# Fitting an antibody to FeoA

The antibody fragment in this tutorial covers a patch of β-strands and neighbouring loops on FeoA, an iron transport protein from Burkholderiales. The patch mixes small nonpolar side chains with serines, histidines and arginines. Every structure and outcome here is a computed prediction, untested by experiment.

Target: MNGAAAAAISLDQLPSHQWATVLDVSRPDEAEERELVLRLTEIGFVPGEVVRIVASGVPGREPLAVRLGHTTFALRRHEAALVRVLPGAAGHG

Starting antibody: VH: EVKLLESGGGLVQPGGSLKLSCAASGFTFSEDLMNWVRQAPGKGLEWIGEIIPDSSIINYTPSLKDKFIISRDNAKNTLYLQMIKVRSEDTALYYCVRESMDYPGGFSWGQGTLVTVSA VL: QAVVTQESALTTSPGETVTLTCRSSTGAVANLGSLNWVQEKPDHLFTGLIGGTSNRVPGVPARFSGSLIGDKAALTITGAQTEDEAIYFCALFYDTHYVFGGGTKLTVL

Folding the sequences together gives this model.
């Protein structure tokens, strides 16, 4: 982590290969997205989890390959946009 | 202990092809990001590309995209590099490099396999 | 095309503090996806030292530390040892690919 406090960003804004910590999953008004939020939470996007985009190709490309714990998930950018993260997470070792 | 052993290097003529292998042990190969890196004689390091665990995304250095094909066989814990229409500039030590998904900076390197392209 | 620049060579003495730098042609290193420092010793023995800005890989001596200095990444060896004589590479991740710097040959006399 650099010397300045990092600001929270949405996961789709995290540069590829940067490490971050999940803060929460946003709760949009639309019912469709509420079901997606519940699914993201159930698969493990919960506060404190370490996350990384491991591959995404060029900016704007999808799906994003997102590592969470020991599992890699494919997320579309609108799905990743629901996850807020704090860049600069330390490793678990 | 992480171990990576490259093989399949040797002498090849310009225009030929060659497939390198990297046997991996000491970690869960199927969960980690794998890389190829090369070092030409007397030169620095050049990253070739990466392949994610399920092989659904493979990225290459843009100038090398049409020269190499990276693949992996998770059942055999083996990473591959197919070299296509080699040129003398492809003479180098080719390294298999594991990128740990547990820590930033957790790279493990093999000893390299030498490819010599001679006219 | 991104270029990663490192000092070609530095000389230090045992017990001294030395800082190696890594600069991106595209701007601040902090804006890039990943930063890694790697040590090469004879005969092509590569060891990861630092990942991210400052994360020391387990087993790496505490005298090695990573930081940002302005737009550059820095590797500092506090109290250099003779066994630290090596070539040090930085690798920066640009959206889809790593680019290595040219490496710094550190001599400890």

Numbering runs sequentially along each chain, and residues without a heavy-chain or light-chain label belong to the target. The starting antibody is our first running best.

## 1. CDR-L1 and CDR-L3

Light-chain Ala30Thr, Phe93Ser and Thr96Glu replace residues that respectively graze Asn2 and Gln18, rest on Ser16 and His17, and touch Gly57. Is this variant a stronger or weaker binder than the running best?

Neither; it is predicted to bind about equally, and is not kept. Light-chain Ser93 hydrogen-bonds to His17, while light-chain Glu96 bonds to Ser16 and Ser56 and pairs with Arg61. Lost CDR-L1 backbone bonds to Gln18 may offset these gains.

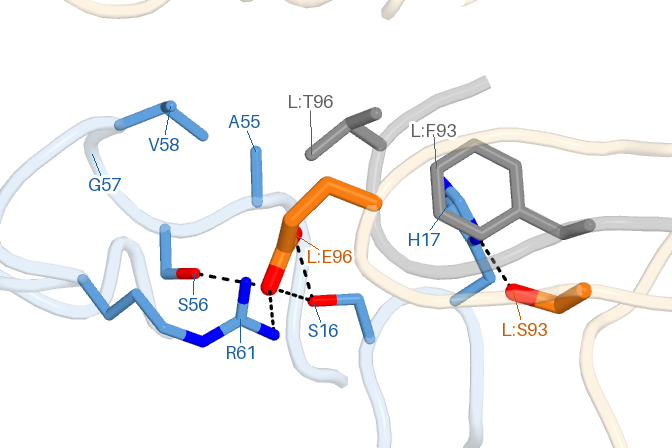
Light-chain Thr96Glu and Phe93Ser near Ser16, His17 and Arg61, with old side chains gray, new ones orange and target residues blue. Only one of the repeated predictions is pictured each time, with dashes for its possible hydrogen bonds; only those that persist from model to model count as bonds in the text.

## 2. CDR-H2, CDR-L1 and CDR-L3

Heavy-chain Asn59 brushes Ala55 and Gly57, light-chain Gly33 shares a backbone bond with Gln18, and light-chain Thr96 touches Gly57. Does heavy-chain Asn59Trp with light-chain Gly33Asn and Thr96Gln bring stronger binding?

No, predicted binding weakens greatly. No reliable complex emerges, so crowding by the larger side chains is only a guess.

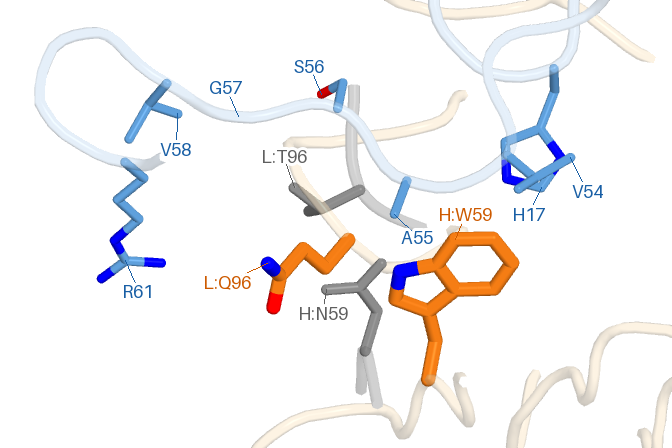
Heavy-chain Asn59Trp and light-chain Thr96Gln near Ala55 and Gly57.

## 3. CDR-H2 and CDR-H3

Heavy-chain Glu50 hydrogen-bonds to His17, heavy-chain Ser55 has no lasting contact, and heavy-chain Met101 lies against Val54 and Arg67. Does binding get worse or better with heavy-chain Glu50His, Ser55Ala and Met101Gln?

Better, the model predicts, and this becomes the running best. Heavy-chain Gln101 hydrogen-bonds to Arg52 while still touching Arg67; an amide plausibly suits these arginines better than methionine does. The antibody shifts, setting heavy-chain Ile52, Pro53 and Ile57 on Ala65, Thr72 and Pro63. The bond to His17 goes, as does heavy-chain Glu99's salt bridge to Arg52. No single mutation can take the credit.

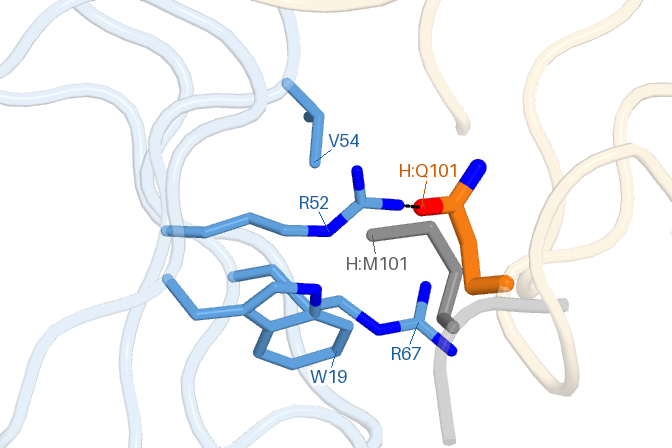
Heavy-chain Met101Gln beside Arg52, Val54 and Arg67.

## 4. CDR-L3

Light-chain Phe93 rests on Ser16 and His17, and light-chain Tyr98 grazes His17. Is the light-chain Phe93Tyr and Tyr98Gly variant a poorer binder?

No, it is predicted to be about equivalent, and the running best stands. Light-chain Tyr93 preserves the packing, and the ring removed from light-chain position 98 probably contributes little.

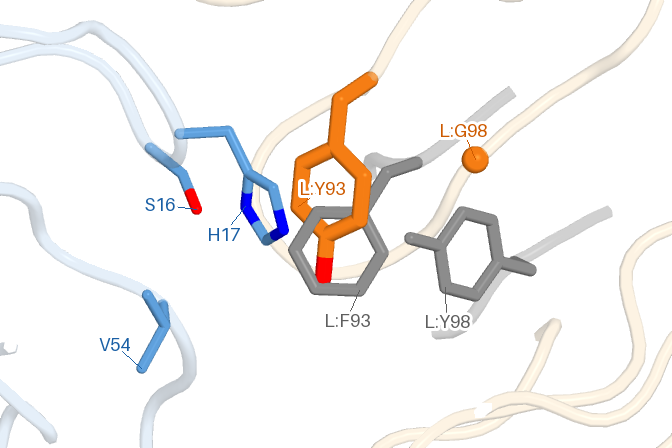
Light-chain Phe93Tyr and Tyr98Gly near Ser16 and His17.

## 5. CDR-L1 and CDR-L3

Light-chain Ser34 touches His17, and light-chain Thr96 now sits against Val58. Do light-chain Ser34Asp and Thr96Ser improve complementarity?

Yes, predicted binding improves, and both are carried forward. Light-chain Asp34 hydrogen-bonds to His17. Light-chain Ser96 bonds to the backbone and side chain of Ser56, while light-chain Asp95 loses its bond there. Giving these polar target residues polar partners probably helps, although the two mutations cannot be judged separately.

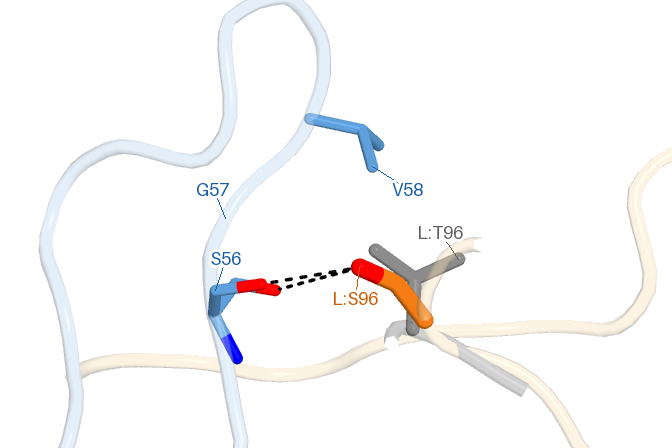
Light-chain Thr96Ser beside Ser56, Gly57 and Val58.

## 6. CDR-H1 and CDR-L1

Heavy-chain Leu33Ile alters a contact with Val54, and light-chain Asp34Leu replaces the hydrogen-bond partner of His17. Which describes this variant: a stronger binder or a weaker one?

A far weaker one in the prediction, with no dependable placement on the target. Leucine's side chain cannot hydrogen-bond to His17, which may contribute.

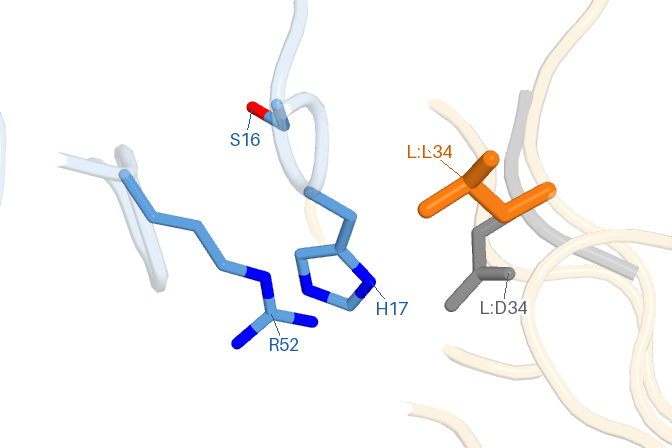
Light-chain Asp34Leu near His17, with the variant laid onto the earlier design's pose.

## 7. CDR-H2 and CDR-H3

Heavy-chain Asn59 now hydrogen-bonds to the Ser56 backbone, while heavy-chain Glu99 only brushes His17. Do heavy-chain Asn59Trp and Glu99His bring stronger binding?

No, computed binding weakens sharply, and the complex is again uncertain. Both variants with this tryptophan fare badly, suggesting that it fits poorly where a small amide meets the target backbone.

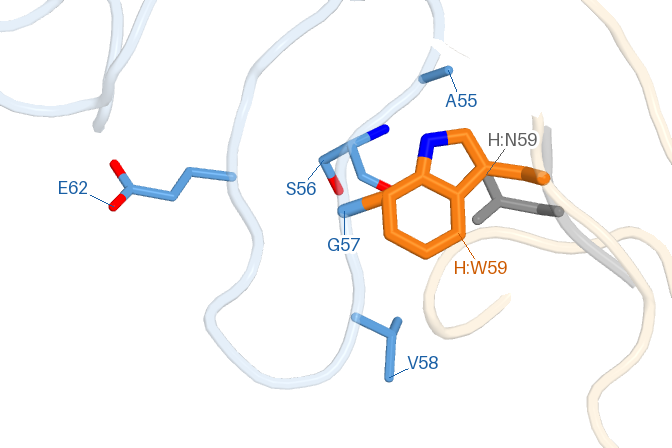
Heavy-chain Asn59Trp near Ser56, Gly57 and Val58.

## 8. CDR-H2, CDR-L1 and CDR-L3

Heavy-chain Ser56Gly removes a side chain that grazes Ala74, while light-chain Asp34Ser and Ser96Thr replace residues bonded to His17 and Ser56. Does binding get worse or better?

Worse, by prediction. Both light-chain positions lose their hydrogen bonds, and heavy-chain Ile57 leaves Pro63 and Ala65 for Ala55. A new bond from heavy-chain Glu99 to His17 apparently fails to compensate.

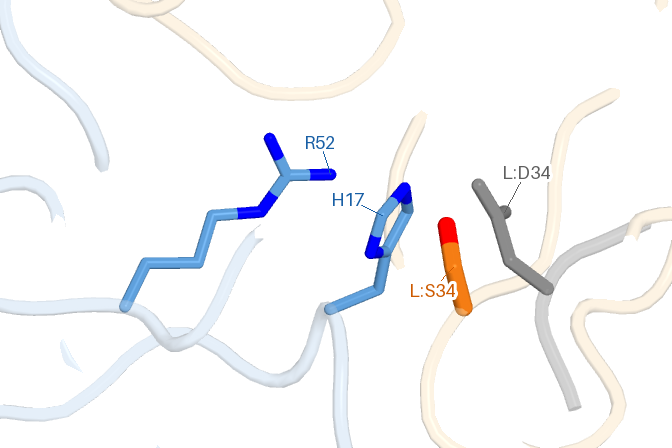
Light-chain Asp34Ser with His17 and Arg52.

## 9. CDR-L1

Light-chain Leu35 makes no lasting contact with the target. Is the light-chain Leu35Ala variant a poorer binder?

No, it is predicted to bind better and becomes the running best. The alanine makes no contact either, but light-chain Phe93 reaches Ala55, and light-chain Asp95 bonds to Ser16 and the Ser56 backbone as light-chain Ser96 loses its bonds. The smaller side chain may let CDR-L3 settle differently.

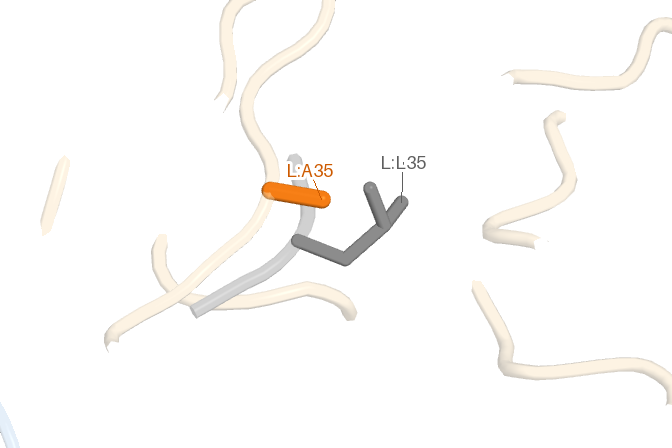
Light-chain Leu35Ala, with no target residue close enough to draw.

## 10. CDR-H3 and CDR-L1

Heavy-chain Pro104 skims Trp19 and Arg52, and light-chain Asp34 bonds to His17. Do heavy-chain Pro104Ile and light-chain Asp34Thr improve complementarity?

No, modelled binding is essentially unchanged, and neither is kept. The isoleucine hardly reaches Trp19. The threonine hydrogen-bonds to His17 through side chain and backbone, suggesting that bonding matters more here than charge.

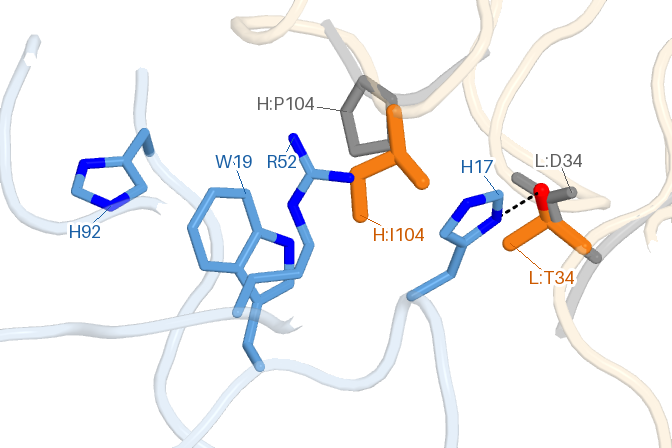
Light-chain Asp34Thr and heavy-chain Pro104Ile near His17 and Trp19.

## 11. CDR-H2 and CDR-L1

Heavy-chain Ile57 nestles against Pro63, Ala65 and Ala74, while light-chain Gly33 grazes Ser16 and His17. Do heavy-chain Ile57Thr and light-chain Gly33Tyr make a stronger binder or a weaker one?

A much weaker one, the model predicts. The tyrosine finds Pro15 and Gln18, but the threonine leaves the nonpolar patch, which probably needs a larger, more hydrophobic partner.

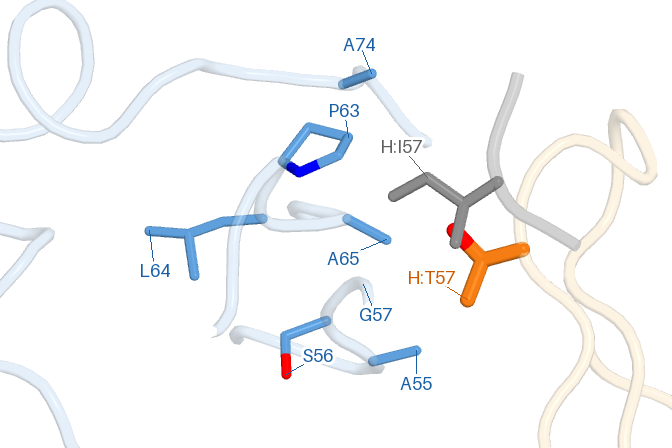
Heavy-chain Ile57Thr near Pro63, Ala65 and Ala74.

## 12. CDR-H2 and CDR-L3

Heavy-chain Ser56 grazes Ala74, light-chain Phe93 spans Ser16, His17, Val54 and Ala55, and light-chain Ser96 brushes Ser56 and Val58. Does heavy-chain Ser56Lys with light-chain Phe93His and Ser96Leu bring stronger binding?

No, predicted binding falls steeply. The lysine adds no contact, the leucine touches Ser56, and the histidine bonds to His17 but gives up the other three neighbours. That lost packing may be responsible, along with a broken backbone bond between light-chain Asp95 and Ser56.

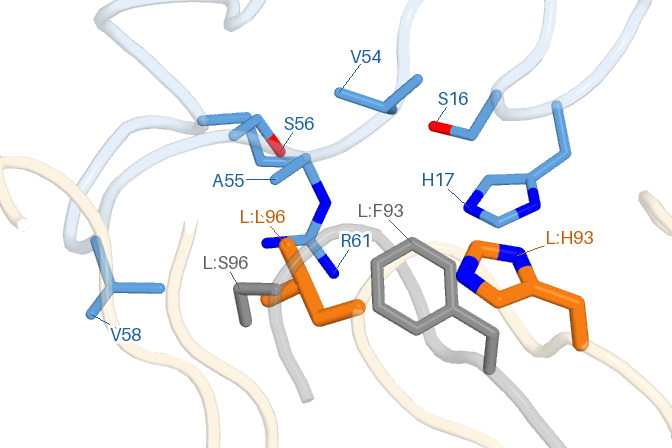
Light-chain Phe93His and Ser96Leu near His17, Val54 and Ser56.

## 13. CDR-H1 and CDR-H3

Heavy-chain Leu33 rests on Val54, while heavy-chain Gln101 bonds to Arg52 and touches Arg67. Does binding get worse or better with heavy-chain Leu33Phe and Gln101Phe?

Worse, according to the model. Both rings reach Val54, but the Arg52 bond disappears and heavy-chain Glu31 releases His70. The added nonpolar contact seems not to repay these losses.

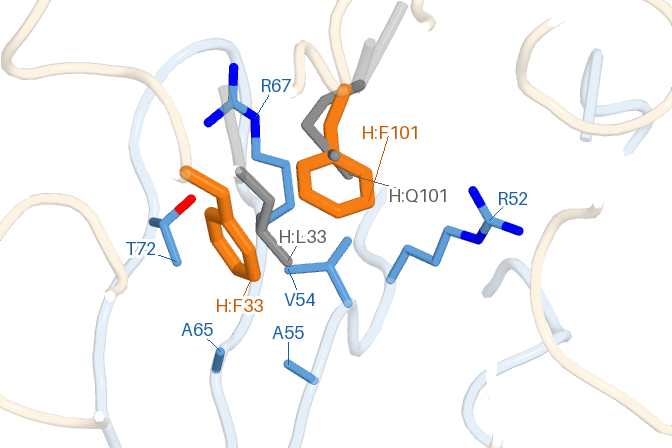
Heavy-chain Gln101Phe and Leu33Phe near Arg52, Val54 and Arg67.

## 14. CDR-H1 and CDR-H2

Heavy-chain Leu33Met and Asn59Met replace a contact with Val54 and a hydrogen bond to the Ser56 backbone. Is this variant a poorer binder?

Yes, it is predicted to be far poorer. Heavy-chain Met33 only skims Val54 and Ala55, and heavy-chain Met59 lies on Gly57 and Val58 without the bond. Looser packing and the missing amide may both matter.

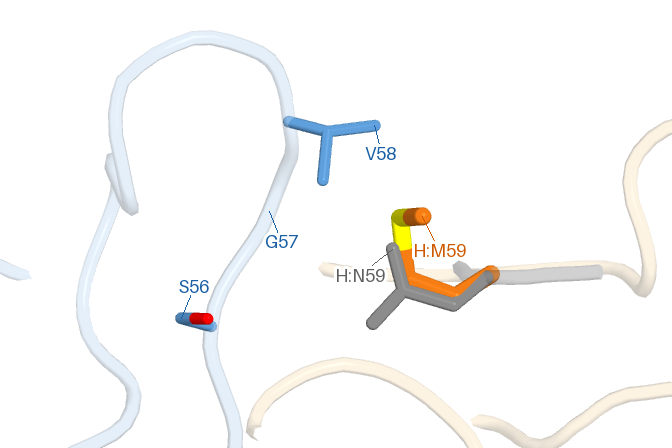
Heavy-chain Asn59Met beside Ser56, Gly57 and Val58.

## 15. CDR-H2 and CDR-L3

Heavy-chain Ile52 touches Ala65, while light-chain Asp95 bonds to Ser16 and Ser56 and forms a salt bridge with Arg61. Do heavy-chain Ile52Leu and light-chain Asp95Ser improve complementarity?

No, computed binding worsens greatly. The leucine keeps Ala65 and adds Thr72, whereas the serine retains only its backbone bonds to Ser56. Losing the carboxylate that engages Ser16 and Arg61 is the likelier cause.

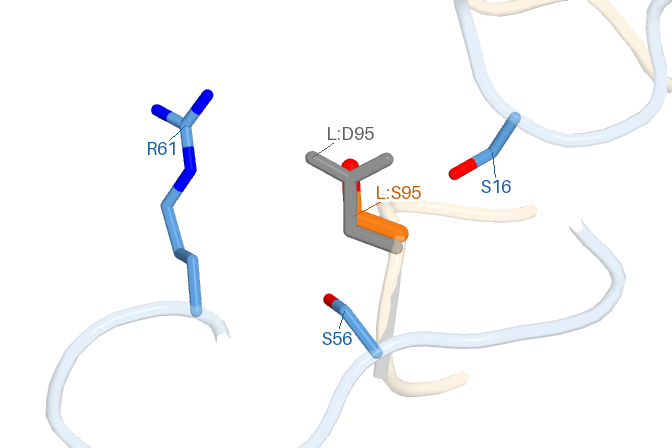
Light-chain Asp95Ser with Ser16, Ser56 and Arg61.

## 16. CDR-H1, CDR-H2 and CDR-L3

Heavy-chain Leu33Met and Asn59Leu alter the partners of Val54 and the Ser56 backbone, and light-chain Phe93Thr removes the ring covering Ser16, His17, Val54 and Ala55. Is this a stronger binder or a weaker one?

A far weaker one is predicted. There is no trustworthy complex, so contacts cannot explain the result.

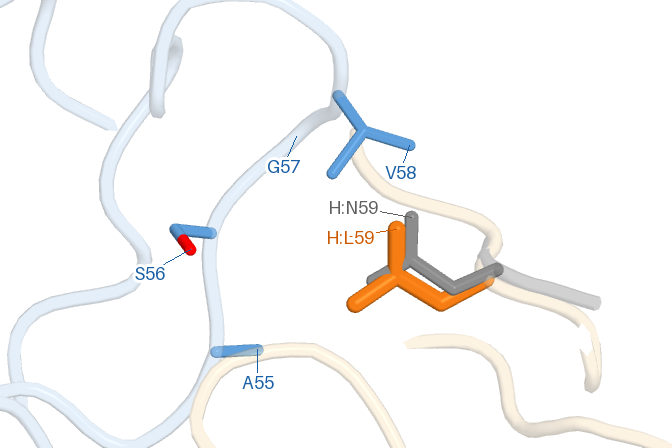
Heavy-chain Asn59Leu near Ala55, Ser56 and Gly57.

## 17. CDR-H3

Heavy-chain Glu99 has only a glancing contact with His17. Does heavy-chain Glu99Tyr bring stronger binding?

No, predicted binding weakens greatly. The tyrosine meets His17 and bonds to Arg52, but heavy-chain Gln101 loses its Arg52 bond, heavy-chain Leu33 leaves Val54, and heavy-chain Glu31 loses its His70 bond. The ring probably displaces its neighbours, and removing negative charge near an arginine may add to the cost.

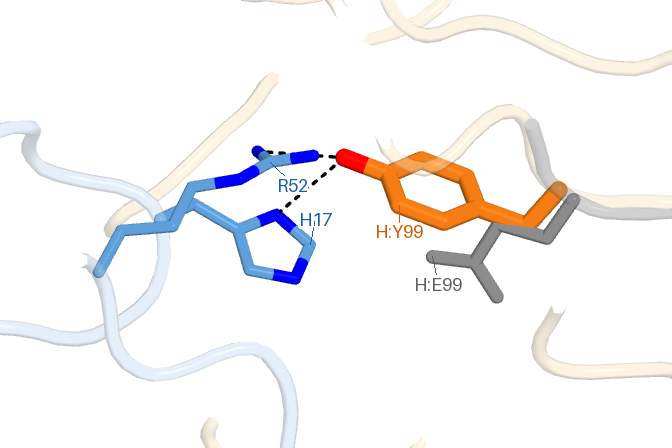
Heavy-chain Glu99Tyr with His17 and Arg52.

## 18. CDR-H1, CDR-L1 and CDR-L3

Heavy-chain Leu33 touches Val54, light-chain Asp34 bonds to His17, and light-chain Phe93 contacts both, plus Ser16 and Ala55. Does binding get worse or better with heavy-chain Leu33Asp and light-chain Asp34Ser and Phe93Trp?

Much worse, in the prediction. The aspartate pairs with Arg52, the serine bonds to the His17 backbone, and the tryptophan bonds to Ser16. However, the antibody shifts, pulling heavy-chain Ile52 and Pro53 off Ala65 and Thr72. The new polar bonds apparently cannot replace the lost packing.

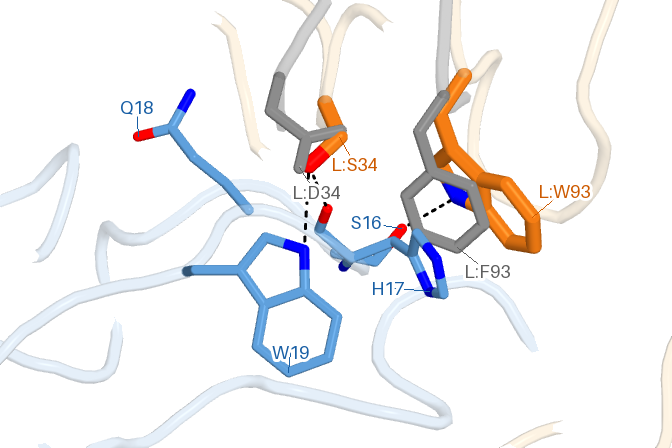
Light-chain Phe93Trp and Asp34Ser near Ser16 and His17, with the old binder laid onto the new pose.

## What FeoA wants from a binder

The best design overall is variant 9: VH: EVKLLESGGGLVQPGGSLKLSCAASGFTFSEDLMNWVRQAPGKGLEWIGHIIPDASIINYTPSLKDKFIISRDNAKNTLYLQMIKVRSEDTALYYCVRESQDYPGGFSWGQGTLVTVSA VL: QAVVTQESALTTSPGETVTLTCRSSTGAVANLGDANWVQEKPDHLFTGLIGGTSNRVPGVPARFSGSLIGDKAALTITGAQTEDEAIYFCALFYDSHYVFGGGTKLTVL

It carries heavy-chain Glu50His, Ser55Ala and Met101Gln with light-chain Ser34Asp, Leu35Ala and Thr96Ser. Its interface is confidently modelled, and it is predicted to bind far better than the starting antibody.

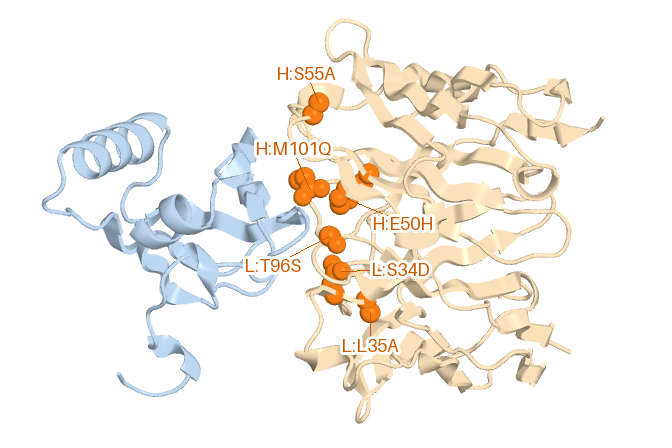
The final complex, with the target pale blue, the binder pale orange and the side chains that differ from the start as orange spheres.

Across the strands, the predictions favor aliphatic packing: heavy-chain Leu33 on Val54, and heavy-chain Ile52, Pro53 and Ile57 over Pro63, Ala65, Thr72 and Ala74. An aromatic ring, light-chain Phe93, links the strands to the His17 loop, and tyrosine appears tolerable there.

Around that packing, they favor compact polar partners. Amides at heavy-chain positions 59 and 101 meet the Ser56 backbone and Arg52, and aspartate or threonine at light-chain position 34 bonds to His17. The acidic light-chain Asp95 and heavy-chain Asp102 pair with Arg61 and Arg67. Heavy-chain Glu31 bonds to His70, a link missing from many variants predicted to be weaker. A small residue at light-chain position 35 helps without touching the target.

The predictions disfavor tyrosine at heavy-chain position 99. Less certainly, because these mutations come in combinations, they also disfavor nonpolar replacements for heavy-chain Asn59, polar replacements for heavy-chain Leu33 or Ile57, and removing the charge of light-chain Asp95. A new contact is best judged alongside the contacts it displaces.